User: The target is a protein, or one domain of it, from an uncultured bacterium (genome assembly Metasoil_fosmids_resub).

Target sequence: MDIVPFEGIGELRLGDPVSTIRSKLGEAGKERYYPQVCMHQIWFASRGILCAFNPDHQLIWLTVQCAGNDLHLNNQKISWETLPGIVSGMNSRYVVGWDSTGTTTLFALSLGLEFNSKSSDPFSLSSVRAFDRKGWAKETEHPDLMVSQFGTQID

Starting minibinder: EDMPDYFDDLAEELAKKVKSGEMSLKEADEELTRVMDERFGEEFWEYIDDQGMMVISFLRELQ

Model: Every structure and every effect on binding described here comes from computation rather than measurement.

User: What does P4M/Q51P do in the first round?

Model: Binder Pro4 grazes target Lys30 and Arg32, and binder Gln51 lies near target Trp43 and Gln65. The pair is computed to be highly unfavorable, leaving no reliable binding pose. Proline may distort helix 3, though neither replacement is tested alone.

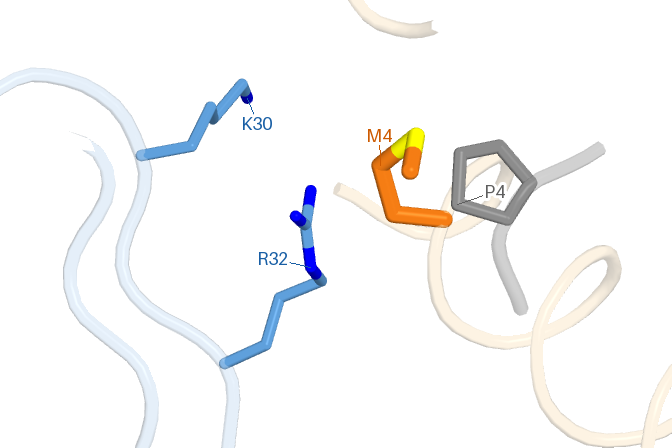
P4M near target Lys30 and Arg32, with the old side chain gray, the new one orange and target residues blue. These views use one predicted model apiece and draw its polar contacts as dashes; the description keeps to bonds found in a majority of the models.

User: What about D5E/E61R?

Model: Binder Asp5 forms a salt bridge with target Arg32, while binder Glu61 sits near the target's similarly charged Glu139. The modelled interaction is essentially unchanged, so the parent sequence stays. Arg61 pairs with target Glu114 and Glu139 but approaches the positive Arg129, and Glu5 loses the bridge. Gains and losses may cancel.

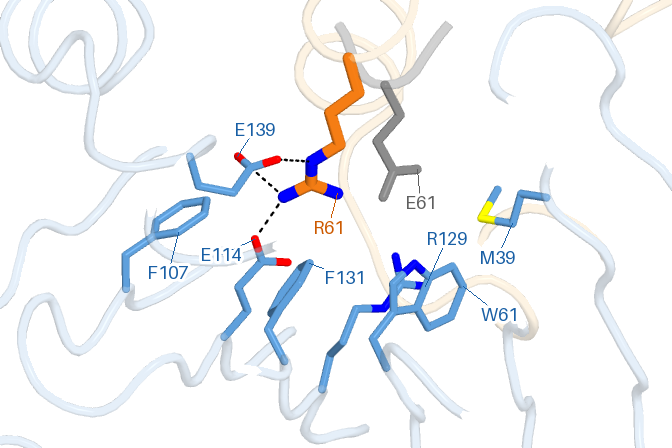
E61R among target Glu114, Arg129 and Glu139.

User: And D8S/W45R/D49N?

Model: Binder Asp8 contacts target Arg32 and Tyr34. In binder helix 3, Trp45 rests against target Thr101 and Ser119, and Asp49 hydrogen-bonds to target Ser119 and Ser120. This variant is expected to be a much weaker binder and cannot be placed confidently. Losing the tryptophan's broad packing surface is one possible cause.

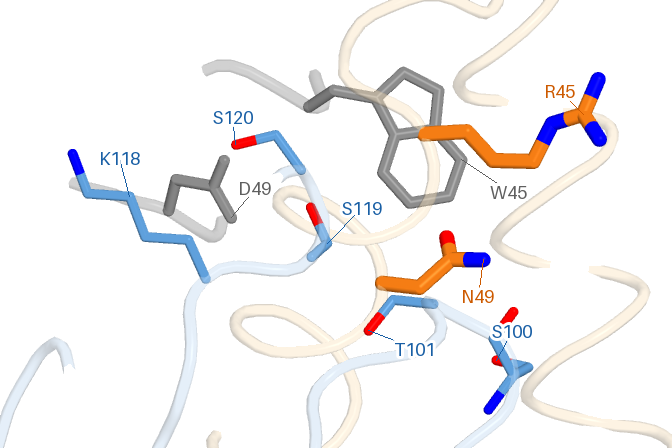
D49N and W45R, overlaid on the parent's pose, near target Thr101, Ser119 and Ser120.

User: How does D50P/M53I/E61G fare?

Model: Binder Asp50 and Met53 skim target Trp43 and Thr103, respectively, and binder Glu61 neighbors target Glu139. The modelled interaction gets far weaker, with no dependable arrangement of the complex. Proline and glycine both tend to destabilize helices, so the fold may suffer.

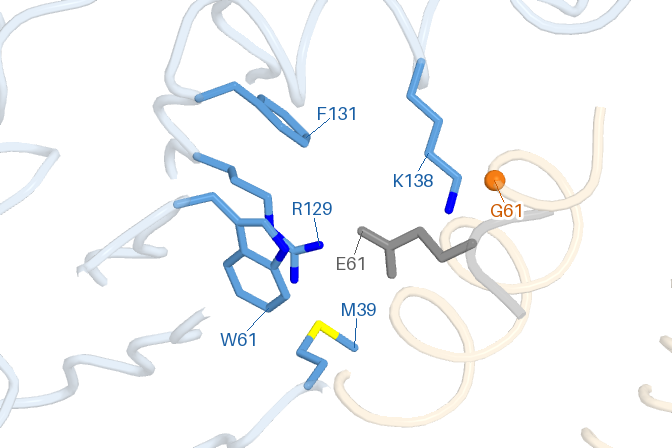
E61G, overlaid on the parent's pose, near target Trp61 and Arg129.

User: What happens with F40Y/M54S?

Model: Binder Phe40 has no lasting target contact, while Met54, in a binder loop, lies against target Trp98, Asp99, Thr105 and Phe107. The result is expected to be a much stronger binder and becomes the parent sequence. Tyr40 stays off the interface, and Ser54 lightly meets a mostly polar target patch including Asp99, Thr105 and Glu114. Binder helix 1 also rearranges its salt bridges, now reaching target Lys30. A small polar residue may fit better at 54, but the two replacements' contributions cannot be separated.

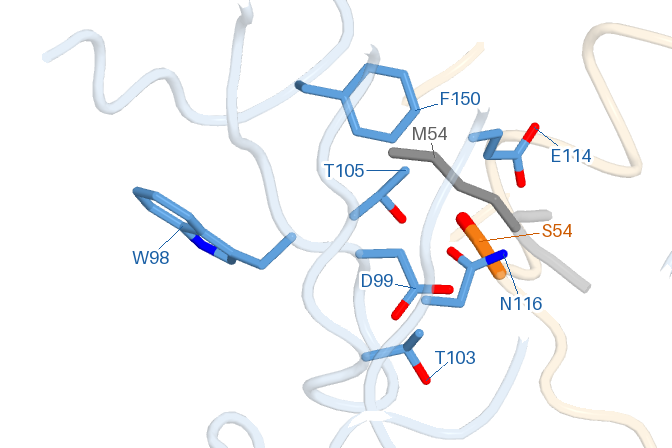
M54S near target Trp98, Asp99, Thr105 and Glu114.

User: What does D49N/Q63L do?

Model: Binder Asp49 hydrogen-bonds to target Ser119 and Ser120, and the binder's terminal Gln63 brushes target Val37. Predicted binding is about level, and neither replacement is kept. Asn49 still bonds to both serines, suggesting that the charge is dispensable, and Leu63 remains peripheral.

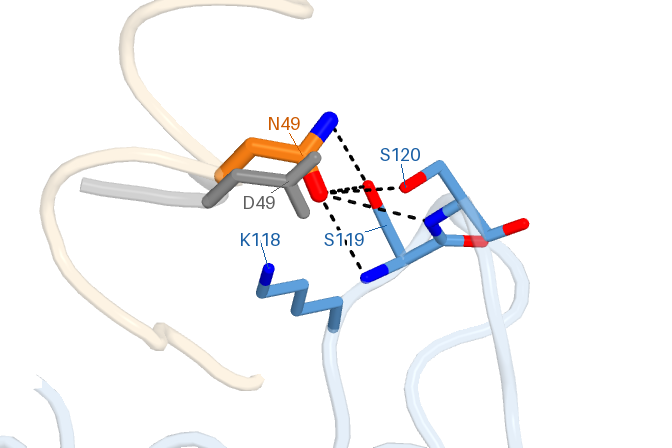
D49N beside target Lys118, Ser119 and Ser120.

User: How about D8S/E30N/E61D?

Model: Binder Asp8 bridges to target Lys30 and Arg32, and binder Glu30 grazes target Ser100. Binder Glu61 touches target Trp61 and pairs with Arg129, close to the acidic Glu114. The combination is computed to be favorable and becomes the parent sequence. Ser8 gives up its salt bridges but keeps a hydrogen bond to target Tyr34, while binder Asp2 picks up target Lys30. Asp61 retains both partners and now neighbors target Glu139 instead of Glu114. Binder Gln51 also settles against target Trp43. These shifts may improve the fit, with no single replacement clearly responsible.

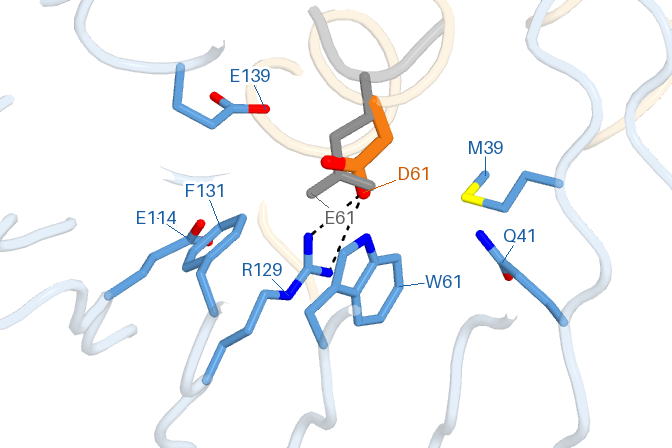
E61D among target Trp61, Glu114, Arg129 and Glu139.

User: What comes of S54E/F58N/Q63M?

Model: Binder Ser54 hydrogen-bonds to target Asp99, while binder Phe58 leans on target Tyr34 and Gln63 just reaches target Val37. Here the modelled interaction gets much weaker. Glu54 puts negative charge beside target Asp99 and Glu114, Asn58 loses the aromatic contact, and Met63 stays marginal. Repulsion and lost packing probably both contribute.

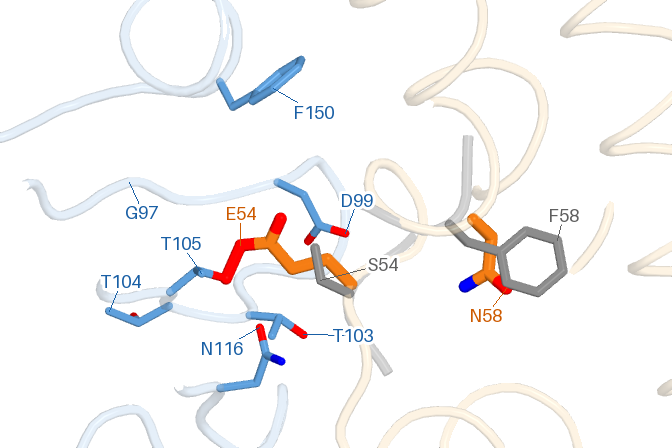
S54E and F58N, with target Asp99, Thr103 and Thr105.

User: And the round with I48K/F58M?

Model: Binder Ile48 sits loosely by target Thr101 and Thr103, and binder Phe58 meets target Tyr34. A weaker binder is expected. Lys48 hydrogen-bonds to both threonines and Met58 still touches the tyrosine, but binder Phe44 leaves target Thr101 and binder Asp49 loses its bond to target Ser120. The new bonds may not repay the cost of drawing a lysine out of water.

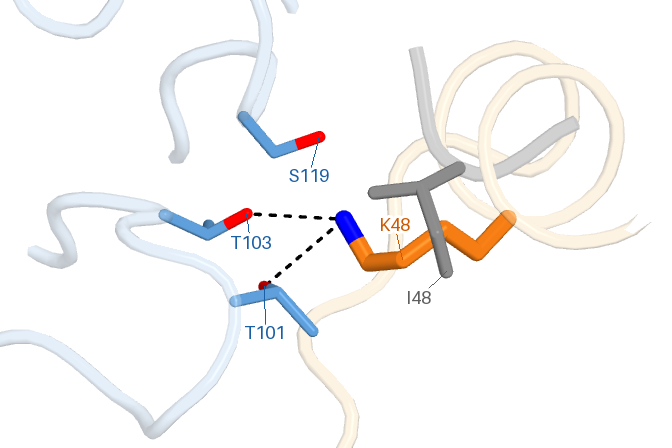
I48K near target Thr101, Thr103 and Ser119.

User: What about F44L/V55L?

Model: Both binder residues rest on target Thr101, and Val55 also bonds through its backbone to target Asp99. The pair is computed to be unfavorable. Leu55 keeps its contacts, but Leu44 disengages, and binder Ile56 loses its backbone bond to target Asp99 and its packing with Gln149. Shape seems to matter here as well as hydrophobicity.

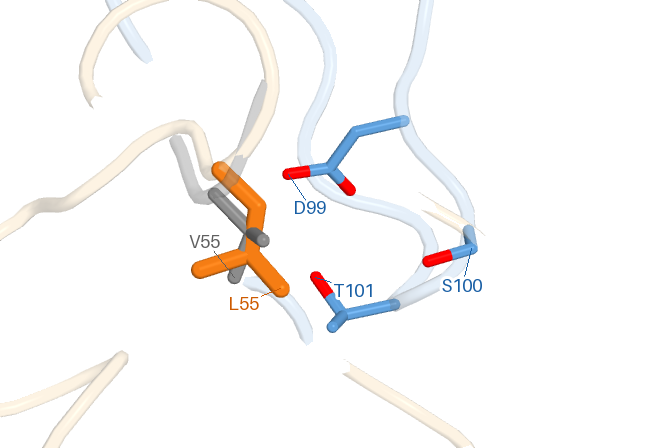
V55L against target Asp99, Ser100 and Thr101.

User: How does S54D/S57D turn out?

Model: Binder Ser54 and Ser57 hydrogen-bond to target Asp99 and Glu114, respectively. The variant is expected to be a far weaker binder, and no trustworthy pose emerges. A hydroxyl can donate a hydrogen bond to these carboxylates, whereas aspartate probably repels them.

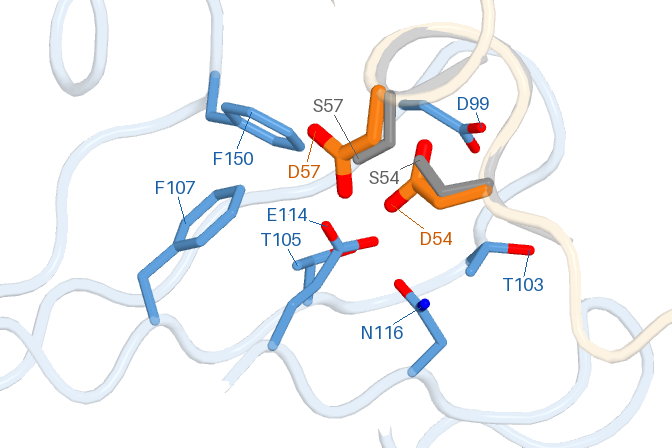
S57D and S54D, overlaid on the parent's pose, near target Asp99 and Glu114.

User: What does Q51M/D61A/Q63E change?

Model: Binder Gln51 contacts target Trp43 and Gln65, binder Asp61 engages target Trp61 and Arg129, and binder Gln63 skims target Val37. The modelled interaction gets weaker. Met51 keeps the tryptophan contact but drops a backbone bond to target Gln65, Ala61 forfeits the salt bridge and packing, and Glu63 adds little. Those losses plausibly explain the decline.

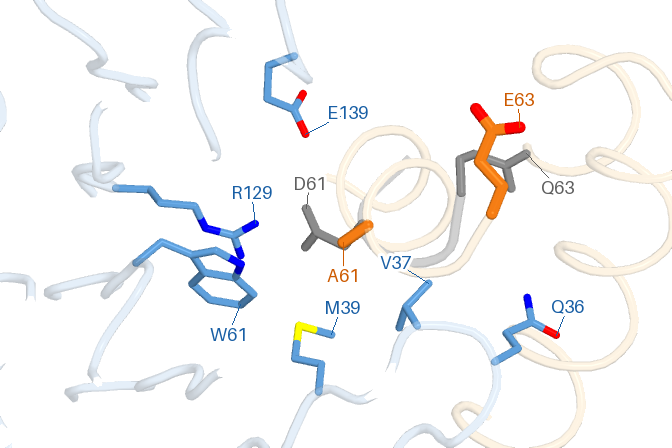
D61A and Q63E near target Val37, Trp61 and Arg129.

User: And D5L/D29G?

Model: Binder Asp5 pairs with target Lys30, and binder Asp29 hydrogen-bonds to the side chain and backbone of target Ser100. These replacements are computed to be unfavorable. Leu5 cannot form the salt bridge, Gly29 keeps only its backbone bond, and binder Phe58 slips off target Tyr34. Polar anchors on binder helices 1 and 2 appear useful.

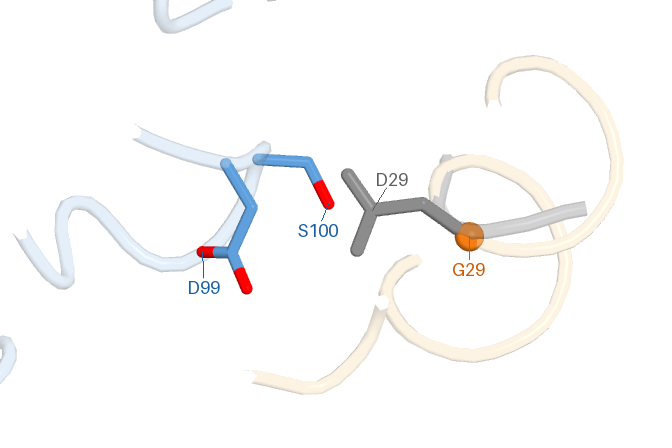
D29G beside target Asp99 and Ser100.

User: What is the effect of V55M/L62H/Q63E?

Model: Binder Val55 contacts target Asp99 and Thr101, binder Leu62 meets target Tyr34 and Gln36, and binder Gln63 borders target Val37. A much weaker binder is expected. The new residues keep similar contacts, although binder Ile56 loses its backbone bond to target Asp99 and helix 1 loses some packing. The contacts do not readily explain so large a drop.

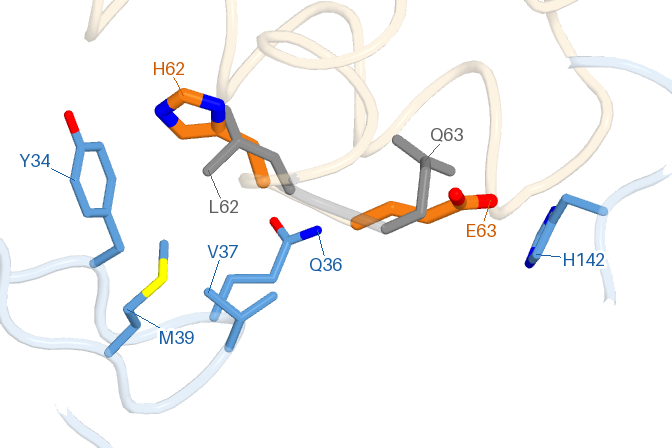
L62H and Q63E near target Tyr34, Gln36 and Val37.

User: How about E12R/A15G/N30R?

Model: Binder Glu12 bridges to target Arg32 and touches Tyr34, while binder Ala15 and Asn30 graze target Gln36 and Ser100, respectively. In this round the modelled interaction gets weaker. Arg12 lies against target Tyr34 and Pro35, but target Arg32 loses its bridges to binder positions 9 and 12. Gly15 and Arg30 hardly engage. Charge reversal is a likely cause, and glycine may also loosen helix 1.

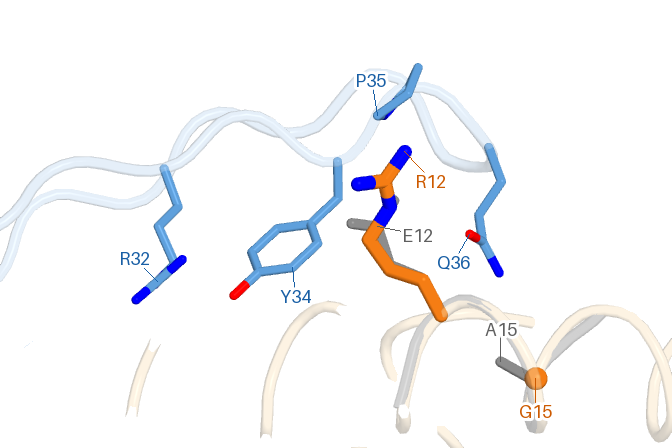
E12R and A15G along target Arg32, Tyr34, Pro35 and Gln36.

User: What happens with D29A/G52N/S54H?

Model: Binder Asp29, Gly52 and Ser54 hydrogen-bond to target Ser100, Ser127 and Asp99, respectively. The set is computed to be strongly unfavorable. Asn52 bonds to target Ser126 and Ser127, and His54 turns toward target Thr103 and Asn116. Ala29 and binder Thr33 both lose hold of target Ser100. The bulkier loop may push helix 2 out of position.

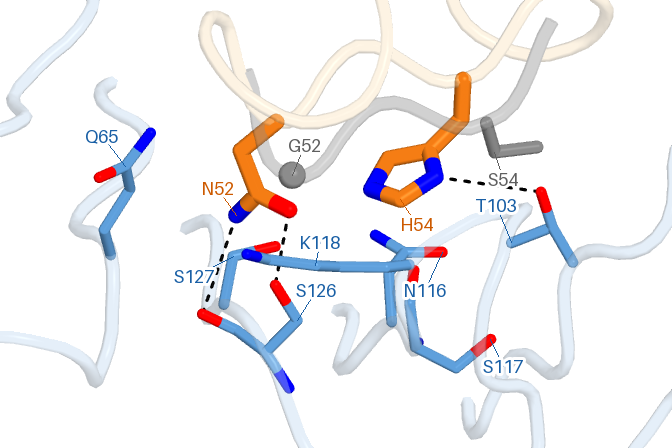
S54H and G52N among target Thr103, Asn116, Ser126 and Ser127.

User: Which design comes out best overall?

Model: It carries D8S/E30N/F40Y/M54S/E61D and is expected to be a much stronger binder than the start, with a confidently predicted interface.

Final sequence: EDMPDYFSDLAEELAKKVKSGEMSLKEADNELTRVMDERYGEEFWEYIDDQGMSVISFLRDLQ

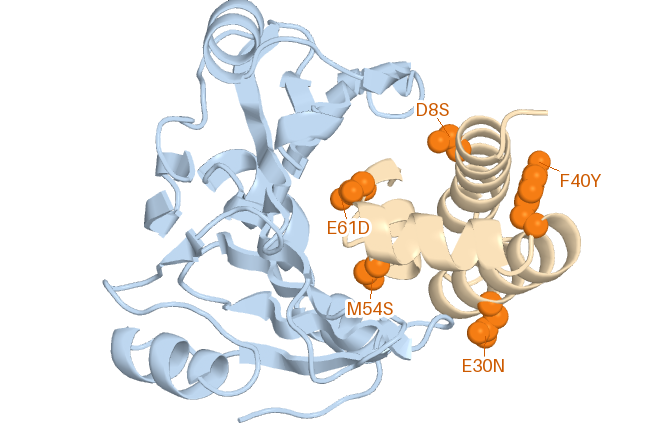
The final complex, with the target pale blue, the binder pale orange and side chains that differ from the start as orange spheres.

User: What does this target want from a binder?

Model: Because replacements come in groups, the preferences at each position are inferences. The predictions favor small hydrogen-bond donors at binder positions 54 and 57, facing target Asp99 and Glu114, with the backbone of binder Val55 and Ile56 also holding that aspartate. They favor acids at binder positions 2, 5, 9 and 12 opposite target Lys30 and Arg32, and at 61 opposite target Arg129.

The target's loop serines suit polar partners: binder Asp29 and Thr33 for target Ser100, and Asp or Asn at binder position 49 for target Ser119 and Ser120. Hydrophobic packing comes from binder Phe44, Trp45 and Val55 around target Thr101, and from binder Phe58 and Leu62 on target Tyr34.

The predictions disfavor designs with acidic or bulky residues at binder position 54, larger ones at 55, polar ones at 58 or 62, or new prolines and glycines within the helices.